# Building a Two-Helix Interface on an NTF2-Family Protein

The target is a nuclear transport factor 2 (NTF2) family protein from the PVC group of bacteria, and the sequence shown may be a single domain of it.

Target sequence: MEFKPRHDAQNRRSQMMKEGQDKNKTESIAANPADVASIDAIITAAYDGISGPAGRKRDWDRERSFYFPGARLIPTGKAGENDEPAPQILDIEGFIARVEPFFATTGFYEMEIARRTEQFGSIAQVWSTYESRHDPSDPEPFMRGINSIQLFHDGQRWWIVNIYWQQESVSAPIPPKYLESKSN

The binder is a minibinder of 91 residues, and its starting sequence is the first reference: SRRRREEALQEALEALTRFMMRQGGNADILFQIQMYNDREAFEELVEFFKEHGIDLDEPDAEEKLRRFLRDELGLSDDEVDAFVELIERFA

This is the structural model for those sequences.
Amino acid sequence: MEFKPRHDAQNRRSQMMKEGQDKNKTESIAANPADVASIDAIITAAYDGISGPAGRKRDWDRERSFYFPGARLIPTGKAGENDEPAPQILDIEGFIARVEPFFATTGFYEMEIARRTEQFGSIAQVWSTYESRHDPSDPEPFMRGINSIQLFHDGQRWWIVNIYWQQESVSAPIPPKYLESKSN
Amino acid sequence: SRRRREEALQEALEALTRFMMRQGGNADILFQIQMYNDREAFEELVEFFKEHGIDLDEPDAEEKLRRFLRDELGLSDDEVDAFVELIERFA
Repeated sequence: MEFKPRHDAQNRRSQMMKEGQDKNKTESIAANPADVASIDAIITAAYDGISGPAGRKRDWDRERSFYFPGARLIPTGKAGENDEPAPQILDIEGFIARVEPFFATTGFYEMEIARRTEQFGSIAQVWSTYESRHDPSDPEPFMRGINSIQLFHDGQRWWIVNIYWQQESVSAPIPPKYLESKSN
Repeated sequence: SRRRREEALQEALEALTRFMMRQGGNADILFQIQMYNDREAFEELVEFFKEHGIDLDEPDAEEKLRRFLRDELGLSDDEVDAFVELIERFA
């Protein structure tokens, strides 16, 4: 038996494993400090973490490490239909579940093309325009959109607290100002 | 459980995407449908099924769709159920 951080319903009470004793609660996955040292770093790392060729399993522990406990990831629908369902509120596990079938069969490379940042002390909000390609060398993306990202610095590192986004559509083209980067 | 249903849906989506890609179809359709509720992508999927003899507007559509998913894609009952549930969101 391994022991999981866990758990664990074991009658190994005569078990003495006392070191590593305080694994009795779930902890956030440790981030690589370089990934979370700055707003630019964590956004770059988040895009990098979901990018790759078809069939490559992403390092989901790395991706999990960017998100504050309880963070929400919310894909919104395209503009258009009156009876569109409400946006689906996901956590990081829900997001992973939704993208894995696609990543298993299809190359996916998402890159930021413009960013607008506002920061005050420990909080920031970022409006990040992205493009997605099946291969980095494709001359045109197969989709693009805008991520609205809220970030928090806890004194040690940056965290993503909330991200929601909308895909560009014919009825909602990305305005030209969001193709230009800007910071306060 | 919700986790088991999501895993079944993932298996169905992966199998159908591979099948559609082998037919020369657009691999993005199912991703756009399930992530974004994309109606245009759903209409493309409807046309794909019609090309395979499944008209979703006919009374026997669900039976034909379930048979297709089992027989052509080898999906389990749980995987078929999960996919049909996704399609019903657009009904």

Everything reported here, structures and outcomes alike, is computed rather than measured: a structure prediction model's scoring of the interface, not a laboratory assay, decides whether a variant counts as better or worse.

## The second helix, from His134 to Arg98

The first variant carries p.Met35Gln, in the binder's second helix. Against the target, p.Met35Gln is predicted to make for a much worse binder. In the reference, Met35 lies against the target's Pro75, Phe95 and Arg98. With glutamine there, the model can no longer place the side chain with any certainty, so no replacement contacts can be read. A likely reason is polarity: glutamine is about as long as methionine, but its amide is a poor match for a largely nonpolar pocket. Met35 stays, and the starting design remains the reference.

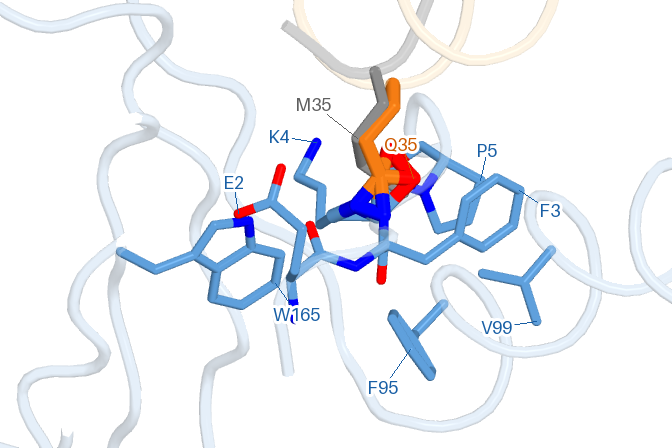
Close-up of p.Met35Gln, with the old side chain in gray, the new one in orange and target residues, including Phe95, Val99 and Trp165, in blue. Dashes in these pictures mark polar contacts in a single prediction; the text counts only contacts that most of the models share.

The next variant turns to the beginning of the same helix with p.Asp28Gly. Basically, p.Asp28Gly is predicted to push binding downward. Asp28 hydrogen-bonds to the target's His134 and rests against Phe142. Glycine keeps neither contact and only grazes Phe102. Elsewhere, the binder's Leu13 gains a contact with the target's Pro101, which does not make up the difference. The probable cause is simple: glycine has no side chain with which to reach His134. Asp28 is kept, and the reference is unchanged.

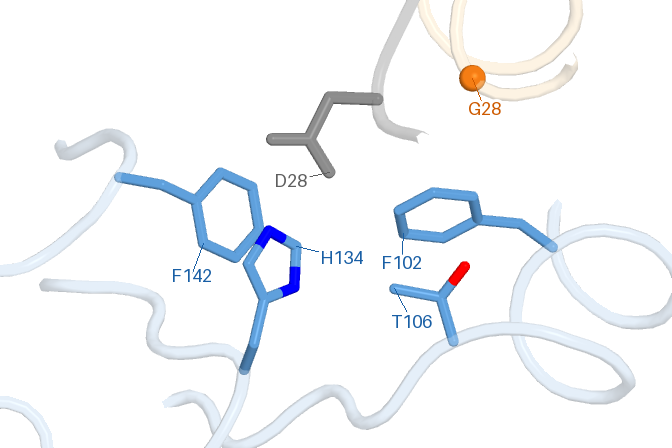
Close-up of p.Asp28Gly beside target residues Phe102, Thr106, His134 and Phe142.

## The first helix at Pro101 and Thr105

Position 17 lies in the binder's first helix, where p.Thr17Ile is the change. Swapping in p.Thr17Ile is predicted to leave the binder a stronger binder of the target. Thr17 touches only the target's Thr105, whereas Ile17 reaches both Pro101 and Thr105. Leu13 also comes to rest on Pro101, while the backbone of the binder's Gln34 gives up a hydrogen bond to Arg98. The gain plausibly reflects the larger, wholly nonpolar side chain, which can cover more of the surface around Pro101. This variant becomes the new reference, so Ile17 is carried forward.

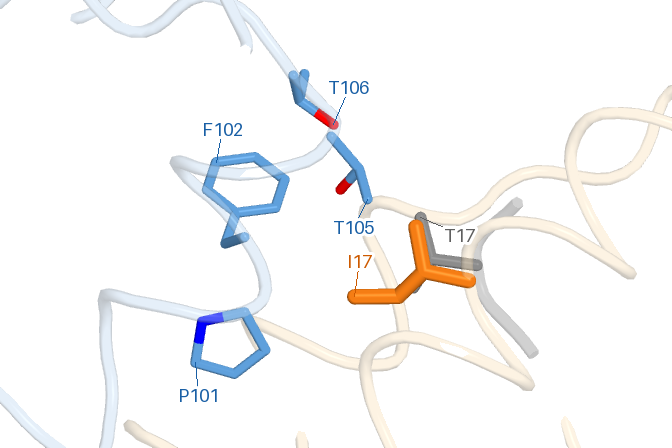
Close-up of p.Thr17Ile beside target residues Pro101, Phe102, Thr105 and Thr106.

## The middle of the second helix, around Phe102

With Ile17 in place, the following variant makes the change p.Gln34Val in the second helix. Once the p.Gln34Val variant is considered, binding to the target is expected to stay about level with the reference. Both residues lie against the target's Arg98, and both make a hydrogen bond to Gln88 through their own backbone. That bond does not depend directly on the side chain, which may be why so little changes. The surroundings do shift: Arg2 forms a salt bridge with the target's Asp91, Glu6 touches Ala97 and Gln10 touches Glu100, but the side chain of Gln10 loses its hydrogen bond to the backbone of Ala97. The reference keeps Gln34.

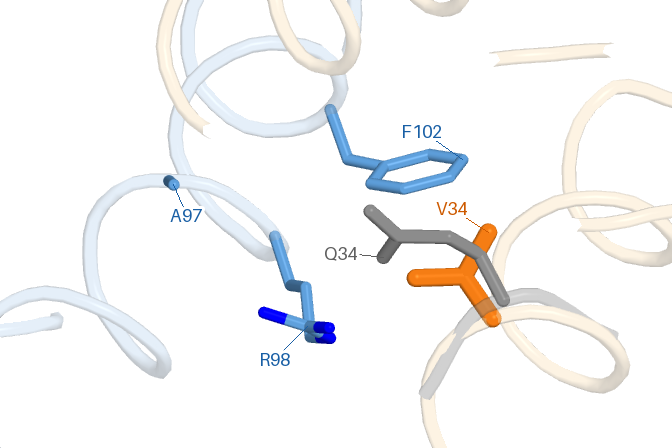
Close-up of p.Gln34Val beside target residues Ala97, Arg98 and Phe102.

Three residues earlier in the helix, the change is p.Phe31Ile. Looking at p.Phe31Ile, the predicted binding verdict is unfavorable. Phe31 sits against the target's Phe102 and Met143. Isoleucine holds on to Phe102 and adds Val99, but it loses Met143, and the whole binder settles in a shifted position. Two side-chain hydrogen bonds disappear, from Gln10 to the backbone of Ala97 and from Gln32 to Gln167, along with the backbone bond from Gln34 to Gln88. Isoleucine is nonpolar too, so the difference probably lies in the size and aromatic character of phenylalanine. Phe31 remains in the reference.

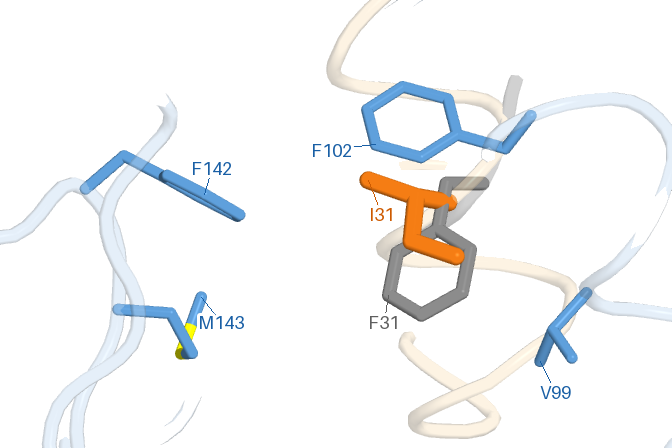
Close-up of p.Phe31Ile beside target residues Val99, Phe102, Phe142 and Met143.

The next variant combines p.Asp28Ser, p.Phe31Lys and p.Phe90Met. Against the target, this combination is predicted to make for a much worse binder. In the reference, Asp28 hydrogen-bonds to His134 and touches Phe102, Phe31 covers Phe102 and Met143, and Phe90, in the fifth helix, has no steady contact with the target. None of the three new side chains is placed with confidence. A charged lysine suits the nonpolar surface of Phe102 and Met143 badly, which may contribute, but the changes arrive together and their shares cannot be separated. None of them is adopted.

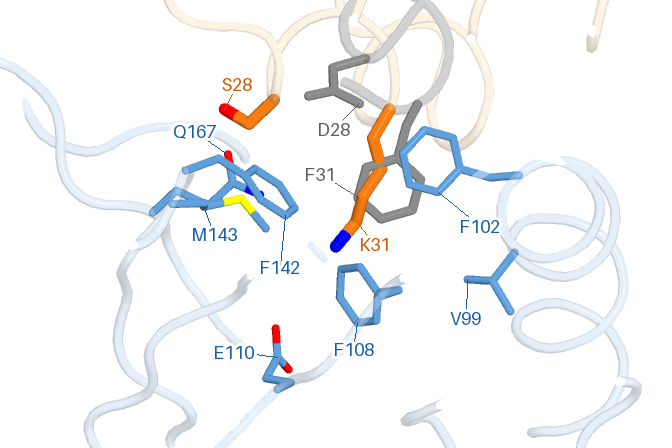
Close-up of p.Phe31Lys and p.Asp28Ser beside target residues that include Phe102, Phe142, Met143 and Gln167.

## The start of the third helix, near Glu84

At the edge of the interface, the change is p.Arg39Tyr. Basically, p.Arg39Tyr is predicted to push binding downward. Arg39 makes only slight contact with the target's Glu84, while Tyr39 leans on Pro85, and Glu6 gains a contact with Ala97. On contacts alone this looks like a gain, so they do not explain the result. One possibility is charge: arginine is positive and suits a neighborhood containing the acidic Glu84, and tyrosine is neutral. Arg39 is retained.

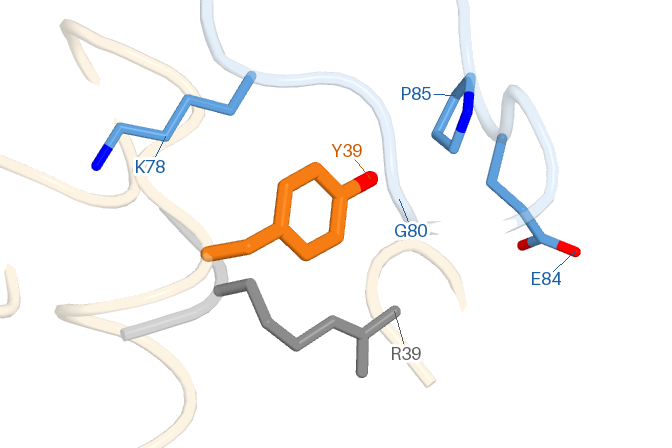
Close-up of p.Arg39Tyr beside target residues Lys78, Gly80, Glu84 and Pro85.

## The first helix, from Ala97 to Thr106

Another combined variant carries p.Glu6Phe and p.Met21Ala in the first helix and p.Asp28Asn in the second. Swapping in these three changes is predicted to leave the binder a much weaker binder of the target. Phe6 rests on Ala97, where Glu6 only brushes Ala97 and Arg98. Ala21 loses the slight contact that Met21 has with Thr105 and Thr106. Asn28 merely skims His134 and Phe142, without the hydrogen bond that Asp28 makes to His134. Gln10 also loses its bond to the backbone of Ala97, although the backbone of Gln34 gains one to Arg98. Asparagine is close to aspartate in size but uncharged, so lost charge near His134 may matter, though no single change can be blamed. The reference stands.

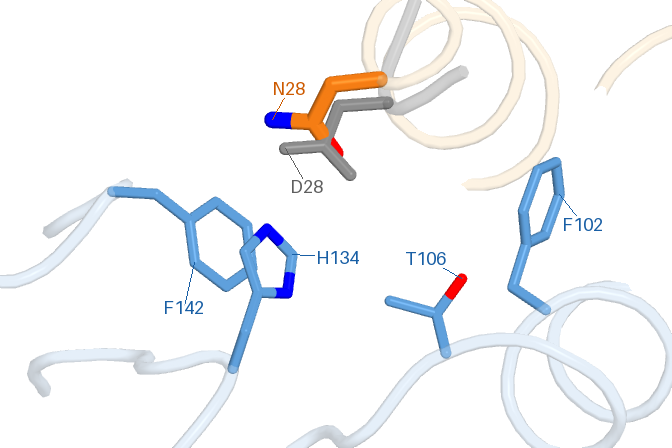
Close-up of p.Asp28Asn beside target residues Phe102, Thr106, His134 and Phe142.

Position 21 is then changed by itself, with p.Met21Gln. Once the p.Met21Gln variant is considered, binding to the target is expected to increase relative to the reference. Where Met21 makes only passing contact with Thr105 and Thr106, the side chain of Gln21 hydrogen-bonds to the backbone of Thr105 and also to Thr106. The likely reason is that a polar amide can satisfy this polar patch in a way that methionine cannot. Gln21 joins Ile17 in the new reference.

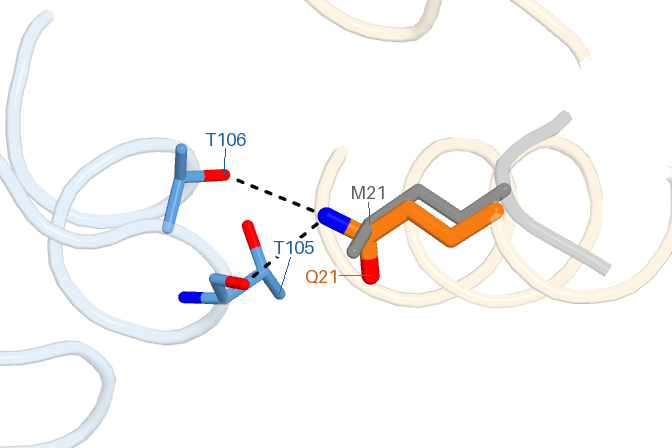
Close-up of p.Met21Gln beside target residues Thr105 and Thr106.

## Both helices around Phe102 and Thr105

Position 31 returns with a different replacement, p.Phe31His. Looking at p.Phe31His, the predicted binding verdict is unfavorable. Phe31 covers Phe102, and His31 touches both Phe102 and Phe108, so the local contacts are not poorer in number. The losses are in the first helix, where Arg18 leaves Thr105 and Gln21 gives up both of its hydrogen bonds. New contacts, a salt bridge from Arg2 to Asp91, a hydrogen bond from Gln10 to Glu100 and Leu9 against Arg98, do not compensate. Histidine is aromatic but smaller and more polar than phenylalanine, which may make it a weaker partner for Phe102. Phe31 stays.

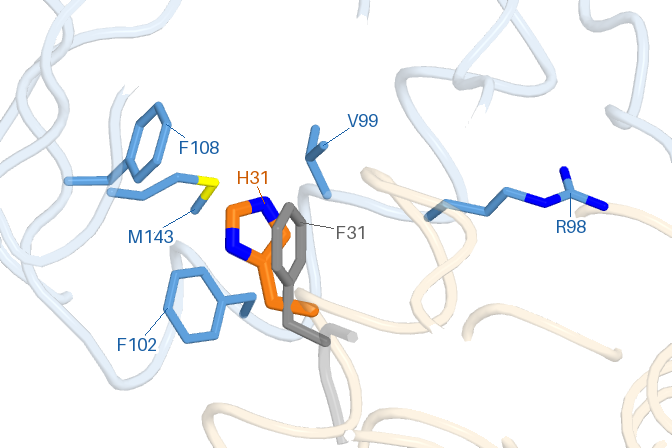
Close-up of p.Phe31His beside target residues Arg98, Val99, Phe102, Phe108 and Met143.

In the first helix, the next change is p.Arg18Asn. Against the target, p.Arg18Asn is predicted to make for a worse binder. Arg18 lies along Thr105, and Asn18 scarcely meets it. Asparagine is much shorter, which probably accounts for the lost contact. In addition, the binder's Asp38 now sits close to the target's Glu84, two negative charges near each other. Arg18 is kept.

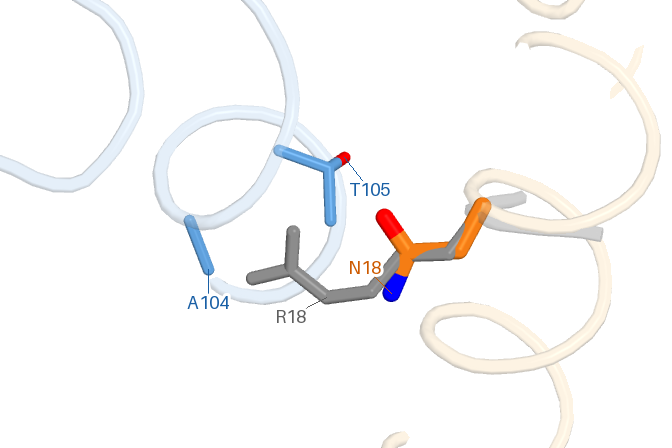
Close-up of p.Arg18Asn beside target residues Ala104 and Thr105.

Position 28 is examined again, this time with p.Asp28Pro. Basically, p.Asp28Pro is predicted to push binding sharply downward. The hydrogen bond to His134 and the contact with Phe102 give way to a faint touch on His134. The binder shifts as a whole, Leu13 leaves Pro101, and Gln21 loses its bond to Thr106. One unfavorable feature also goes, the closeness of the binder's Glu40 to the target's Glu81. Proline cannot make the usual backbone hydrogen bond within a helix, so it may disturb the second helix as well as removing the acid. Asp28 remains.

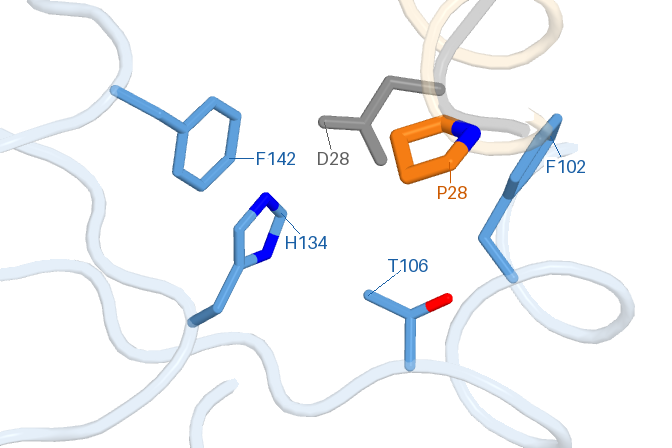
Close-up of p.Asp28Pro beside target residues Phe102, Thr106, His134 and Phe142.

The following variant combines p.Ile17Thr, p.Glu44Lys and p.Leu75Ala. Swapping in these three changes is predicted to leave the binder a much weaker binder of the target. Ile17 covers Pro101 and Thr105; Thr17 touches Phe102 instead. Positions 44 and 75 have no steady contact with the target before or after. Arg18 loses Thr105 and Gln21 loses both hydrogen bonds, while Arg2 pairs with Asp91, Glu14 meets Pro101 and Phe31 meets Phe103. Threonine's smaller, partly polar side chain offers less cover at Pro101, in keeping with the earlier gain from isoleucine, but the size of this drop cannot be assigned to position 17 alone. The reference keeps all three original residues.

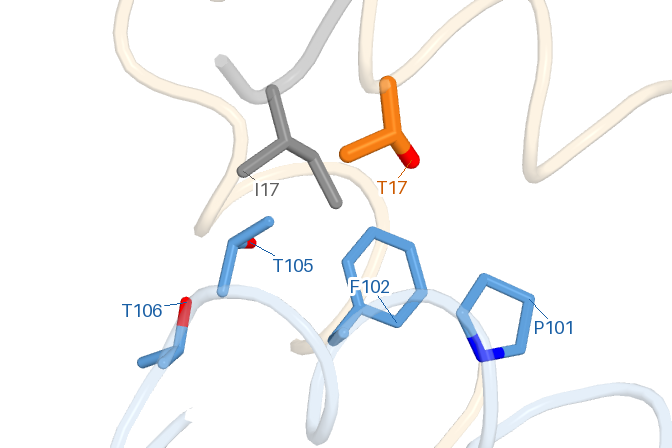
Close-up of p.Ile17Thr beside target residues Pro101, Phe102, Thr105 and Thr106.

Next come p.Glu14Ile, p.Gln34Val and p.Lys50Ala together. Once this combined variant is considered, binding to the target is expected to increase relative to the reference. Glu14 touches only Ala104, while Ile14 spans Pro101, Ala104 and Thr105. Val34 keeps Arg98 and adds Phe102, though its backbone bond to Gln88 is gone. Position 50, in the third helix, has no steady contact with the target either way, and Gln10 no longer rests on Ala97. A nonpolar residue at 14 plausibly suits the surface near Pro101 better than a charged one. Valine at 34 was neutral by itself in an earlier reference, but the three contributions here remain unseparated. All three changes enter the new reference.

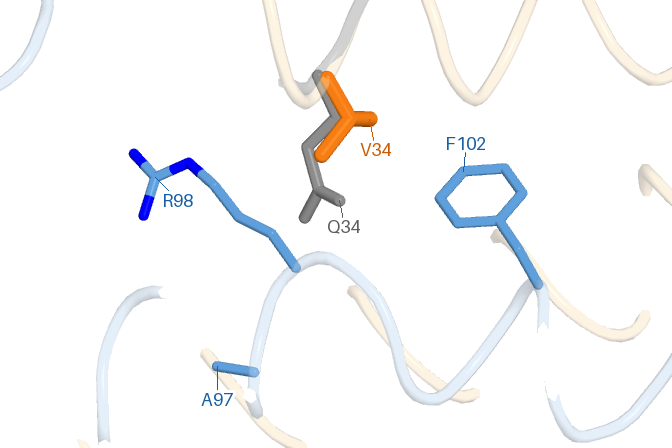
Close-up of p.Gln34Val, now made alongside other changes, beside target residues Ala97, Arg98 and Phe102.

Finally, one variant joins p.Gln10Leu, p.Ile17Leu and p.Asp38Tyr. Looking at this combination, the predicted binding verdict is strongly unfavorable. In the reference, the side chain of Gln10 hydrogen-bonds to the backbone of Ala97 and rests on Pro101, Ile17 covers Pro101, Phe102 and Thr105, and Asp38 forms a salt bridge with Lys78. The model is unsure where any of the three replacements sits. Leucine cannot make the hydrogen bond of Gln10, and tyrosine lacks the charge of Asp38, so either loss could contribute, but the variant does not tell them apart. The reference is unchanged.

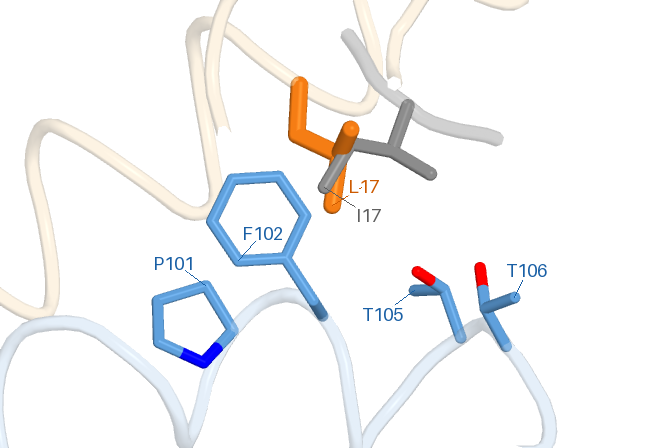
Close-up of p.Ile17Leu beside target residues Pro101, Phe102, Thr105 and Thr106.

## The assembled interface

The best design overall is therefore the one carrying p.Thr17Ile, p.Met21Gln, p.Glu14Ile, p.Gln34Val and p.Lys50Ala, and it is predicted to bind far better than the start: SRRRREEALQEALIALIRFMQRQGGNADILFQIVMYNDREAFEELVEFFAEHGIDLDEPDAEEKLRRFLRDELGLSDDEVDAFVELIERFA

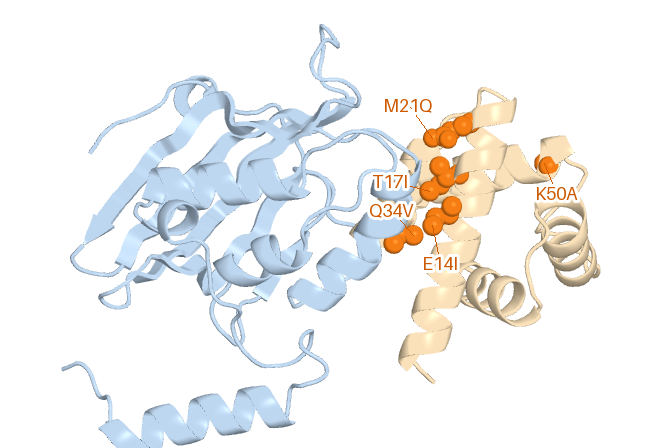
The whole complex, with the target in pale blue, the binder in pale orange and the side chains that differ from the start as orange spheres.

## What this target wants from a binder

The predictions favor a first helix with a nonpolar stripe facing the target's Pro101 and Thr105. Isoleucine at 17 does better than threonine, and isoleucine at 14 appears in a better variant, though not by itself. Beside that stripe, position 21 favors glutamine, which can hydrogen-bond at Thr105 and Thr106, and position 18 favors the long arginine over asparagine. Gln10 and its bond to Ala97 look worth keeping, but only a combined variant tests its replacement.

In the second helix, position 31 favors phenylalanine against Phe102: isoleucine and histidine are each predicted to be worse, and lysine appears only in a failing combination. Position 35 favors methionine over glutamine near Pro75 and Phe95. Position 28 favors aspartate, facing His134; glycine and proline are each worse there, and serine and asparagine occur only in poor combinations. Position 34 tolerates valine or glutamine.

At the edge, arginine at 39 is favored over tyrosine, and Asp38 pairs with Lys78, although its own importance is not isolated. The predictions advise against polar replacements at the nonpolar contacts of 17, 31 and 35, against proline or glycine at 28, and against shortening Arg18.